Student: The target is an antibiotic biosynthesis monooxygenase from Solibacillus.

Target sequence: MFTVTNRICVKKGFGHKMAPAFIASKSLLNWDGFNKVEVNVCTQPEDHDEMNIMSYWDTLEQFESWRISDDFKAIHSRQASGSGESPVISNRVVISEIAGVLAK

Starting binder: SELTRQAELLVAAFKTMIEIKGGALRRRPKRQLRRLKRMLRKLRAAEGQGFSPALTRAAEKLFAESEYIVEAEFGPYM

Computed backbone of the complex, before any changes:
């Protein structure tokens, strides 16, 4: 099982405000191999917030199939007004294999 | 209920979307937020009594429209 994490630096105050938007659309629930998405918010820095948009996939190939899909391409081509401000300062995608789990 | 929780999520997402745009005139998200708030009130009023098929279909149609807009704004960061 793999995690795909988009580590996002956002303007201060927007971490918790943006979180609902990443779990509001249910379309991804229909993709084979998708398990869940978690949205983590760190508010410790004084001049920004940090977000991790962490998705869980059975295989990396299934994630890659979604990323090249017509559904995903349609999302990128449907941009809301392209002149709008963005609270996103920077982002970096990190892909990891889950090596072990200890849970209750 | 699940429908009520979905309406709450979409209301929160649209409030944030409108805040992000700041002073820009954005008619579609503002209109959609008003529709979502009205739907949320209807769902809360009917909570625990069972939702009529008509109310359920109306909510689902509104949510699909709203999710399409959210996907366009935030989907690239998924």
């Amino acid at each position: 099982m793999f995690t795909v994490t988009n580590r996002i630096c956002v303007k201060k105050g927007f971490g918790h405000k943006m979180a609902p938007a990443f779990i509001a659309s249910k379309s991804l629930l229909n993709w084979d191999g998708f398990n869940k998405v978690e949205v983590n918010v760190c508010t410790q820095p004084e001049d920004h917030d940090e977000m991790n948009i962490m998705s869980y996939w059975d295989t990396l190939e299934q994630f890659e199939s979604w990323r090249i899909s017509d559904d995903f391409k349609a999302i990128h081509s449907r941009q809301a007004s392209g002149s709008g401000e963005s609270p996103v300062i920077s982002n970096r995608v990190v892909i990891s294999e889950i090596a072990g789990v200890l849970a209750k | 209920s699940e429908l009520t929780r979905q309406a709450e999520l979409l209301v929160a997402a649209f409030k944030t979307m409108i805040e992000i745009k700041g002073g820009a005139l954005r008619r579609r998200p503002k209109r959609q937020l008003r529709r979502l708030k009205r739907m949320l009130r209807k769902l809360r009023a009917a909570e625990g009594q069972g939702f009529s098929p008509a109310l359920t279909r109306a909510a689902e149609k509104l949510f699909a429209e709203s999710e399409y807009i959210v996907e366009a704004e935030f989907g690239p960061y998924m």

Tutor: The structures and outcomes here are all computational predictions, and no effect on binding has been measured experimentally.

Student: What does Tyr77→Asn do? This binder tyrosine packs against the target's Ile8, Phe22 and Val88.

Tutor: It is expected to hurt badly. Asparagine keeps a backbone hydrogen bond to target Asn6 but loses that packing, probably being too small and polar for the hydrophobic patch.

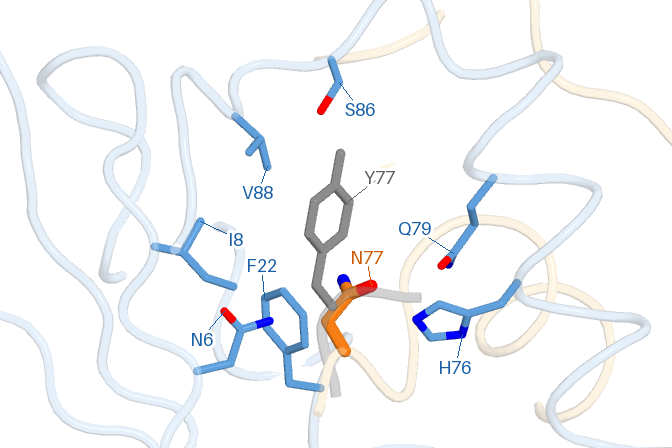
Tyr77→Asn near target Asn6, Ile8, Phe22 and Val88, with the old side chain gray, the new orange and target residues blue. The close-ups each come from a single predicted structure, whose polar contacts are dashed; the discussion ignores those that don't recur across predictions.

Student: And Gln6→Glu + Tyr68→Lys? Gln6 hydrogen-bonds to the target's Ala24 backbone and lies against its Lys26, while Tyr68 meets its Arg78.

Tutor: Expect this to hurt greatly. No reliable binding pose emerges. Glutamate cannot donate glutamine's hydrogen bond, and lysine might repel Arg78, but either explanation is speculative.

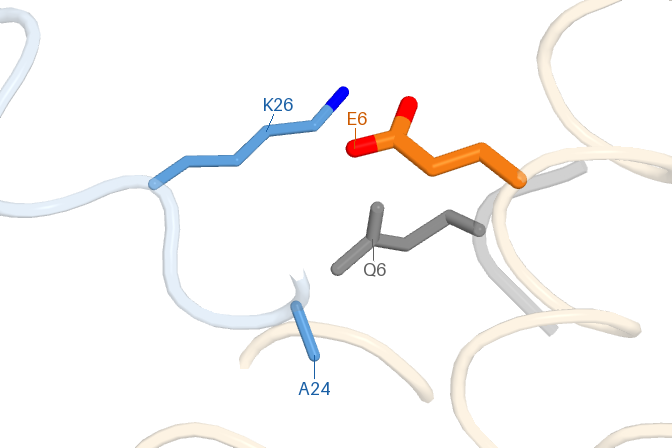
Gln6→Glu, overlaid on the earlier pose, beside target Ala24 and Lys26.

Student: What about Glu67→Gln + Tyr68→Asp? Glu67 touches target Ser25 and bonds to the Lys26 backbone; Tyr68 rests on target Arg78.

Tutor: The pair is expected to hurt. Gln67 bonds to the target's Ala24 backbone instead, and Asp68 hardly reaches Arg78. An opposite charge may not make up for the lost ring.

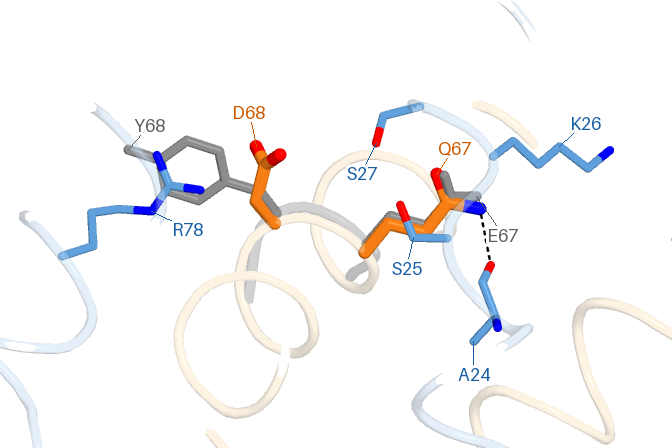
Edits Glu67→Gln + Tyr68→Asp near target Ala24, Ser25, Lys26 and Arg78.

Student: Ile20 sits against the target's Phe14 and Pro87. How does Ile20→His fare?

Tutor: Predicted binding hardly changes, so isoleucine stays. Histidine keeps both neighbors and adds target Glu85, perhaps trading hydrophobic character for reach.

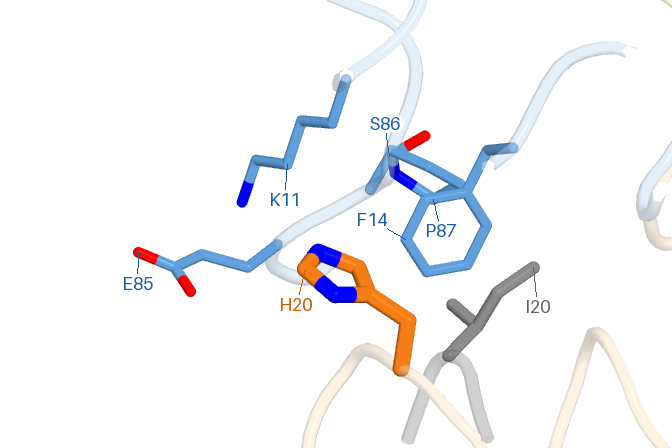
Ile20→His beside target Phe14, Glu85 and Pro87.

Student: And Pro76→Lys, where the binder's third helix meets target His76?

Tutor: That is expected to help, and the variant becomes the working design. Lysine only grazes the target's Arg67, Phe72 and His76, so contacts don't explain it. Removing proline may relax the helix end.

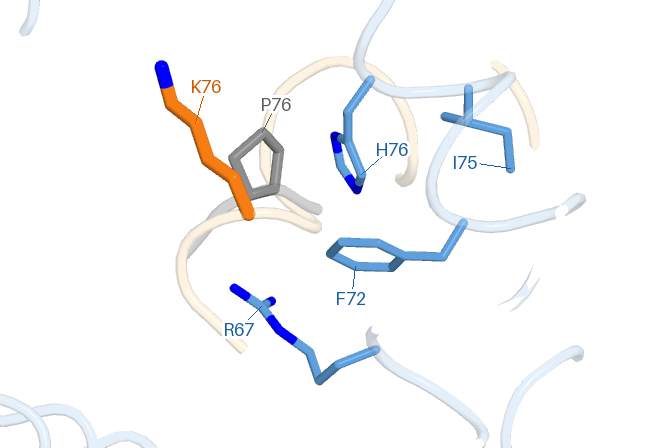
Pro76→Lys near target Arg67, Phe72 and His76.

Student: Consider Leu10→Met + Ile20→Tyr + Arg27→Lys + Tyr68→Phe. Leu10 brushes target Ala24, Ile20 meets target Phe14 and Pro87, Arg27 has no steady partner, and Tyr68 now touches target Ile75.

Tutor: Together they are expected to help, and all carry forward. Met10 settles onto Ala24, and Tyr20 extends to the target's Glu85 and Ser86. Phe68 keeps Ile75, while Lys27 stays clear. Broader packing is a plausible reason, though no edit can be singled out.

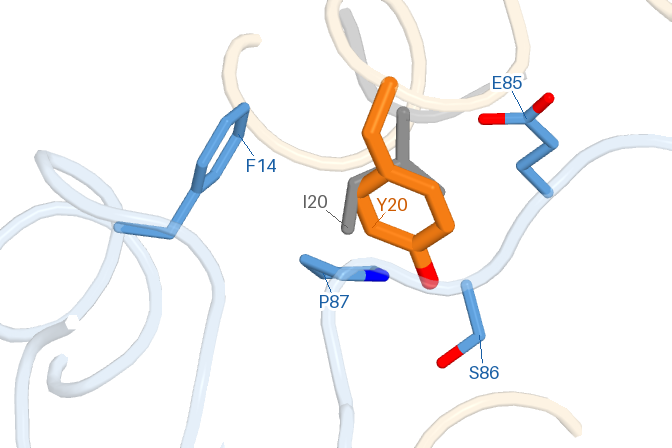
Ile20→Tyr with target Phe14, Glu85, Ser86 and Pro87.

Student: Ala13 and Val70 both rest on the target's Ala21. What happens with Ala13→Val + Val70→Ser?

Tutor: They are expected to hurt severely. Val13 adds target Pro20, but Ser70 nearly loses Ala21. Crowding on one side or a gap on the other could be responsible.

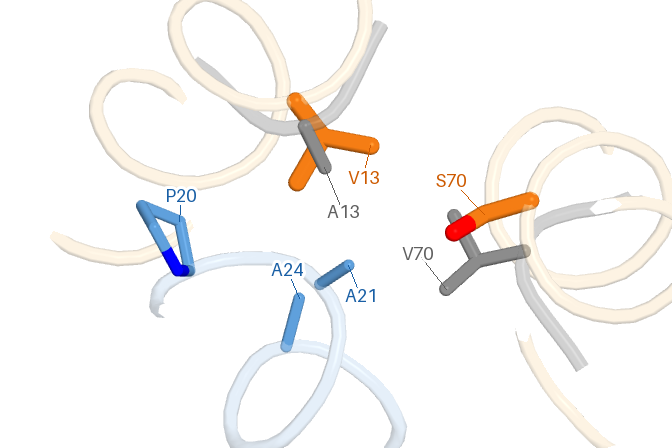
Ala13→Val + Val70→Ser around target Pro20, Ala21 and Ala24.

Student: And Ala12→Lys, where the alanine touches target Pro20?

Tutor: This one is expected to hurt. Lysine still meets Pro20, while binder Lys21 loses a hydrogen bond to the target's Ser83 backbone. A long, charged side chain may suit this close approach poorly.

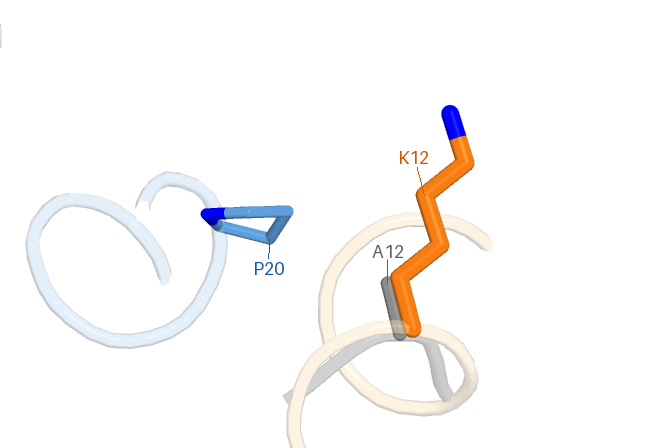
Ala12→Lys against target Pro20.

Student: How about Ala72→Tyr + Lys76→Ser? Ala72 touches target Gln79, and Lys76's backbone now bonds to target Arg67.

Tutor: The models expect it to hurt a lot. Tyr72 meets the target's Ala74 and Ser77 instead, and Ser76 loses the Arg67 bond. The bulky ring may shift how this helix sits.

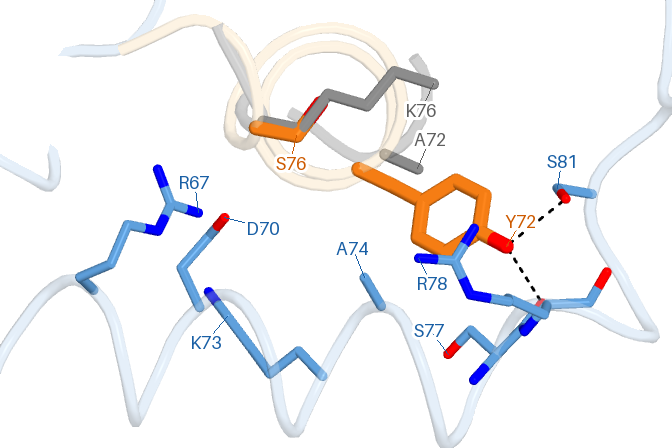
Ala72→Tyr + Lys76→Ser near target Arg67, Ala74 and Ser77.

Student: What of Leu25→Ala + Phe63→Leu? Neither original residue steadily touches the target.

Tutor: They are expected to help, and both join the working design. Ala25 merely skims the target's Ser83 and Glu85, and Leu63 remains apart, so the contacts offer no clear explanation.

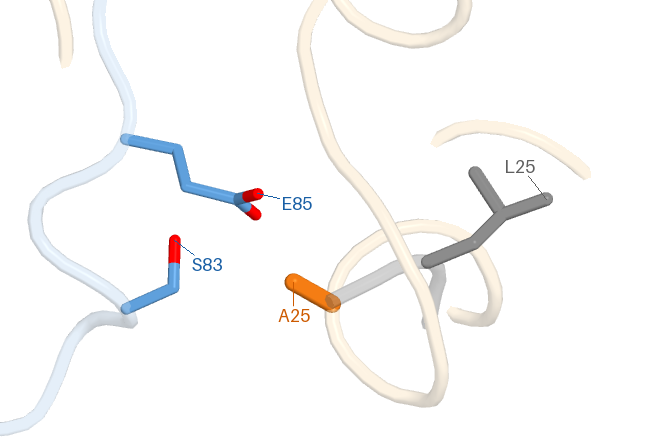
Leu25→Ala near target Ser83 and Glu85.

Student: And Val70→Ser alone, at its contact with target Ala21?

Tutor: Even alone, it is expected to hurt sharply. Serine scarcely touches Ala21, suggesting that valine's nonpolar branches supply important cover. This edit could account for the earlier result alongside Ala13→Val.

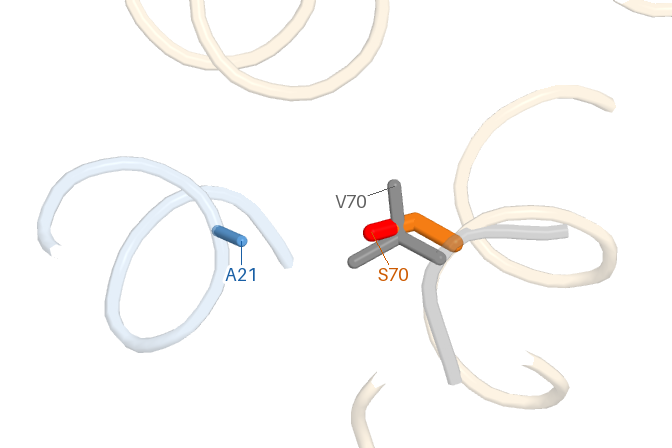
Val70→Ser beside target Ala21.

Student: What about Tyr20→His + Phe68→Tyr? Tyr20 spans the target's Phe14 and Glu85–Pro87 loop; Phe68 currently has no stable partner.

Tutor: The combination is expected to hurt substantially. Yet His20 keeps those neighbors and bonds to the Glu85 backbone, while Tyr68 bonds to target Arg78. The contacts don't explain the drop, and extra hydrogen bonds evidently guarantee nothing.

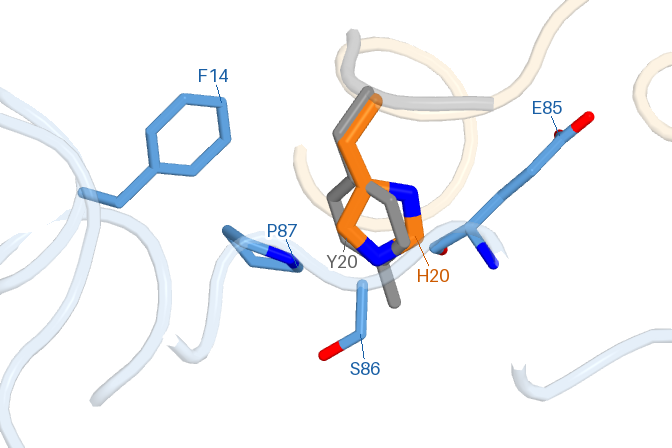
Tyr20→His with target Phe14, Glu85, Ser86 and Pro87.

Student: Take Met10→His + Ala12→Phe + Tyr20→Val + Lys21→Asn. On the target, Met10 touches Ala24, Ala12 touches Pro20, Tyr20 covers Phe14 and the loop, and Lys21 grazes Glu85.

Tutor: That set is expected to hurt heavily, and the models find no dependable pose. Added bulk at 12 or lost coverage at 20 might contribute, but the cause is unresolved.

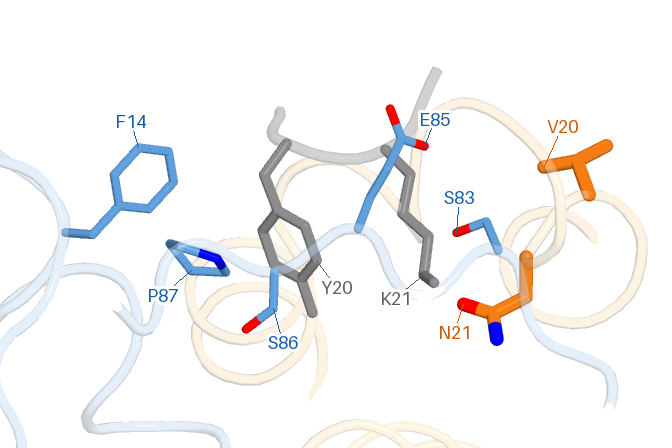
Tyr20→Val + Lys21→Asn, overlaid on the earlier pose, near target Phe14, Glu85 and Pro87.

Student: And Glu67→Lys + Phe74→Leu? Glu67 engages the target's Ser25 and Lys26, and Phe74 its Met18, Ala21 and Phe22.

Tutor: Expect these to hurt considerably. Lys67 loses the Lys26 backbone bond, and Leu74 loses Ala21. Like charges near Lys26 and thinner hydrophobic packing may both matter.

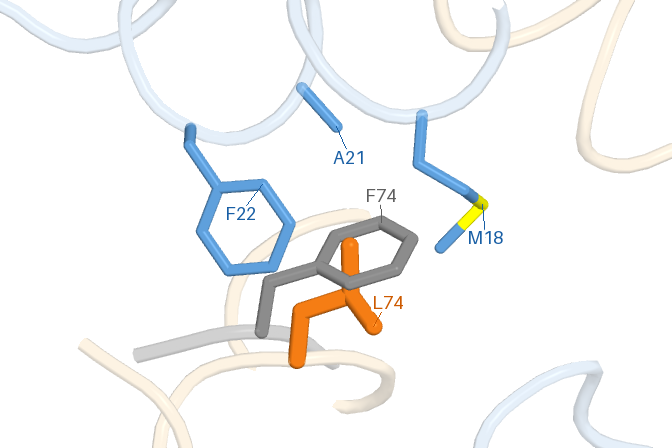
Phe74→Leu beside target Met18, Ala21 and Phe22.

Student: How does Leu9→Met + Glu67→Ser + Glu71→Asn + Met78→Ile fare? On the target, Leu9 covers Pro20, Ile23 and Ala24; the glutamates engage Ser25 through Ser27; Met78 reaches Phe22, Val37 and Trp66.

Tutor: It is expected to hurt markedly. Met9 loses Pro20, Ser67 loses the Lys26 bond, Asn71 keeps its hydrogen bonds but packs less, and Ile78 retains only Trp66. Shorter side chains probably reach too little of this surface.

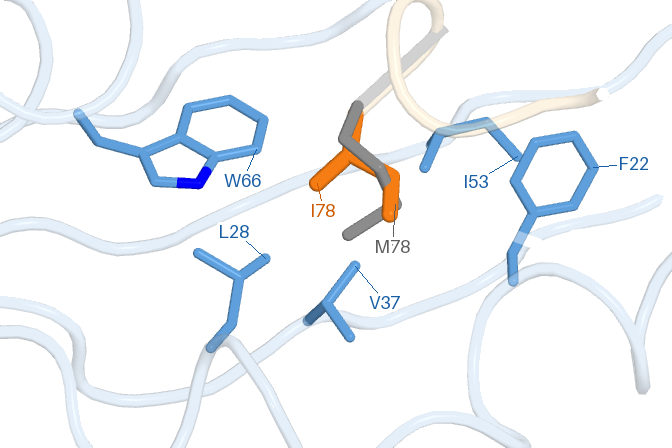
Met78→Ile near target Phe22, Val37 and Trp66.

Student: And Ala13→Leu + Phe68→Leu? Ala13 touches target Ala21, while Phe68 has no lasting contact.

Tutor: These are expected to hurt badly. Leu13 still meets Ala21 and Leu68 finds target Arg78, but binder Glu2 and Gln6 lose their hold on the target's Lys26 and Ala24. The larger residue at 13 may push the first helix away.

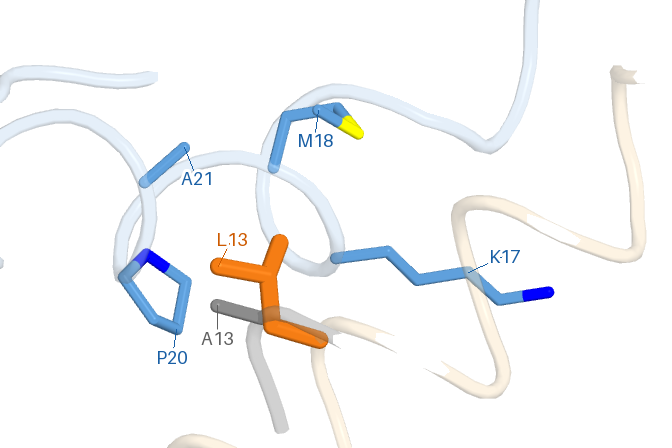
Ala13→Leu near target Met18, Pro20 and Ala21.

Student: Which design comes out best overall?

Tutor: The working design, with Leu10→Met + Ile20→Tyr + Leu25→Ala + Arg27→Lys + Phe63→Leu + Tyr68→Phe + Pro76→Lys. Its modeled interface is confident, and it is predicted to bind far better than the start.

Final binder: SELTRQAELMVAAFKTMIEYKGGAARKRPKRQLRRLKRMLRKLRAAEGQGFSPALTRAAEKLLAESEFIVEAEFGKYM

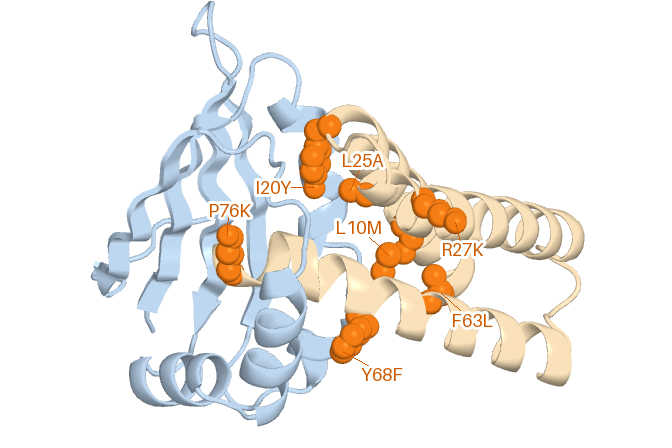
The final complex, with the target pale blue, the binder pale orange and changed side chains as orange spheres.

Student: So what does this target want from a binder?

Tutor: The predictions favor nonpolar cover over the target's Met18–Ala24 stretch and the patch around its Phe22. The clearest cases are binder Val70, against target Ala21, and the large ring of Tyr77. Small alanine is also preferred to lysine at 12.

Evidence from combined edits favors Ala13, Leu9, aromatic Phe74, long Met78, and Tyr20 across the target's Phe14 and neighboring loop. Around the target's Ala24–Ser27, the models retain polar partners: binder Glu2, Gln6, Glu67 and Glu71. At 76, they prefer lysine to proline.

Avoid small polar residues at 70 and 77, bulk at 12 and probably 13, and giving up packing merely to gain a charge or hydrogen bond.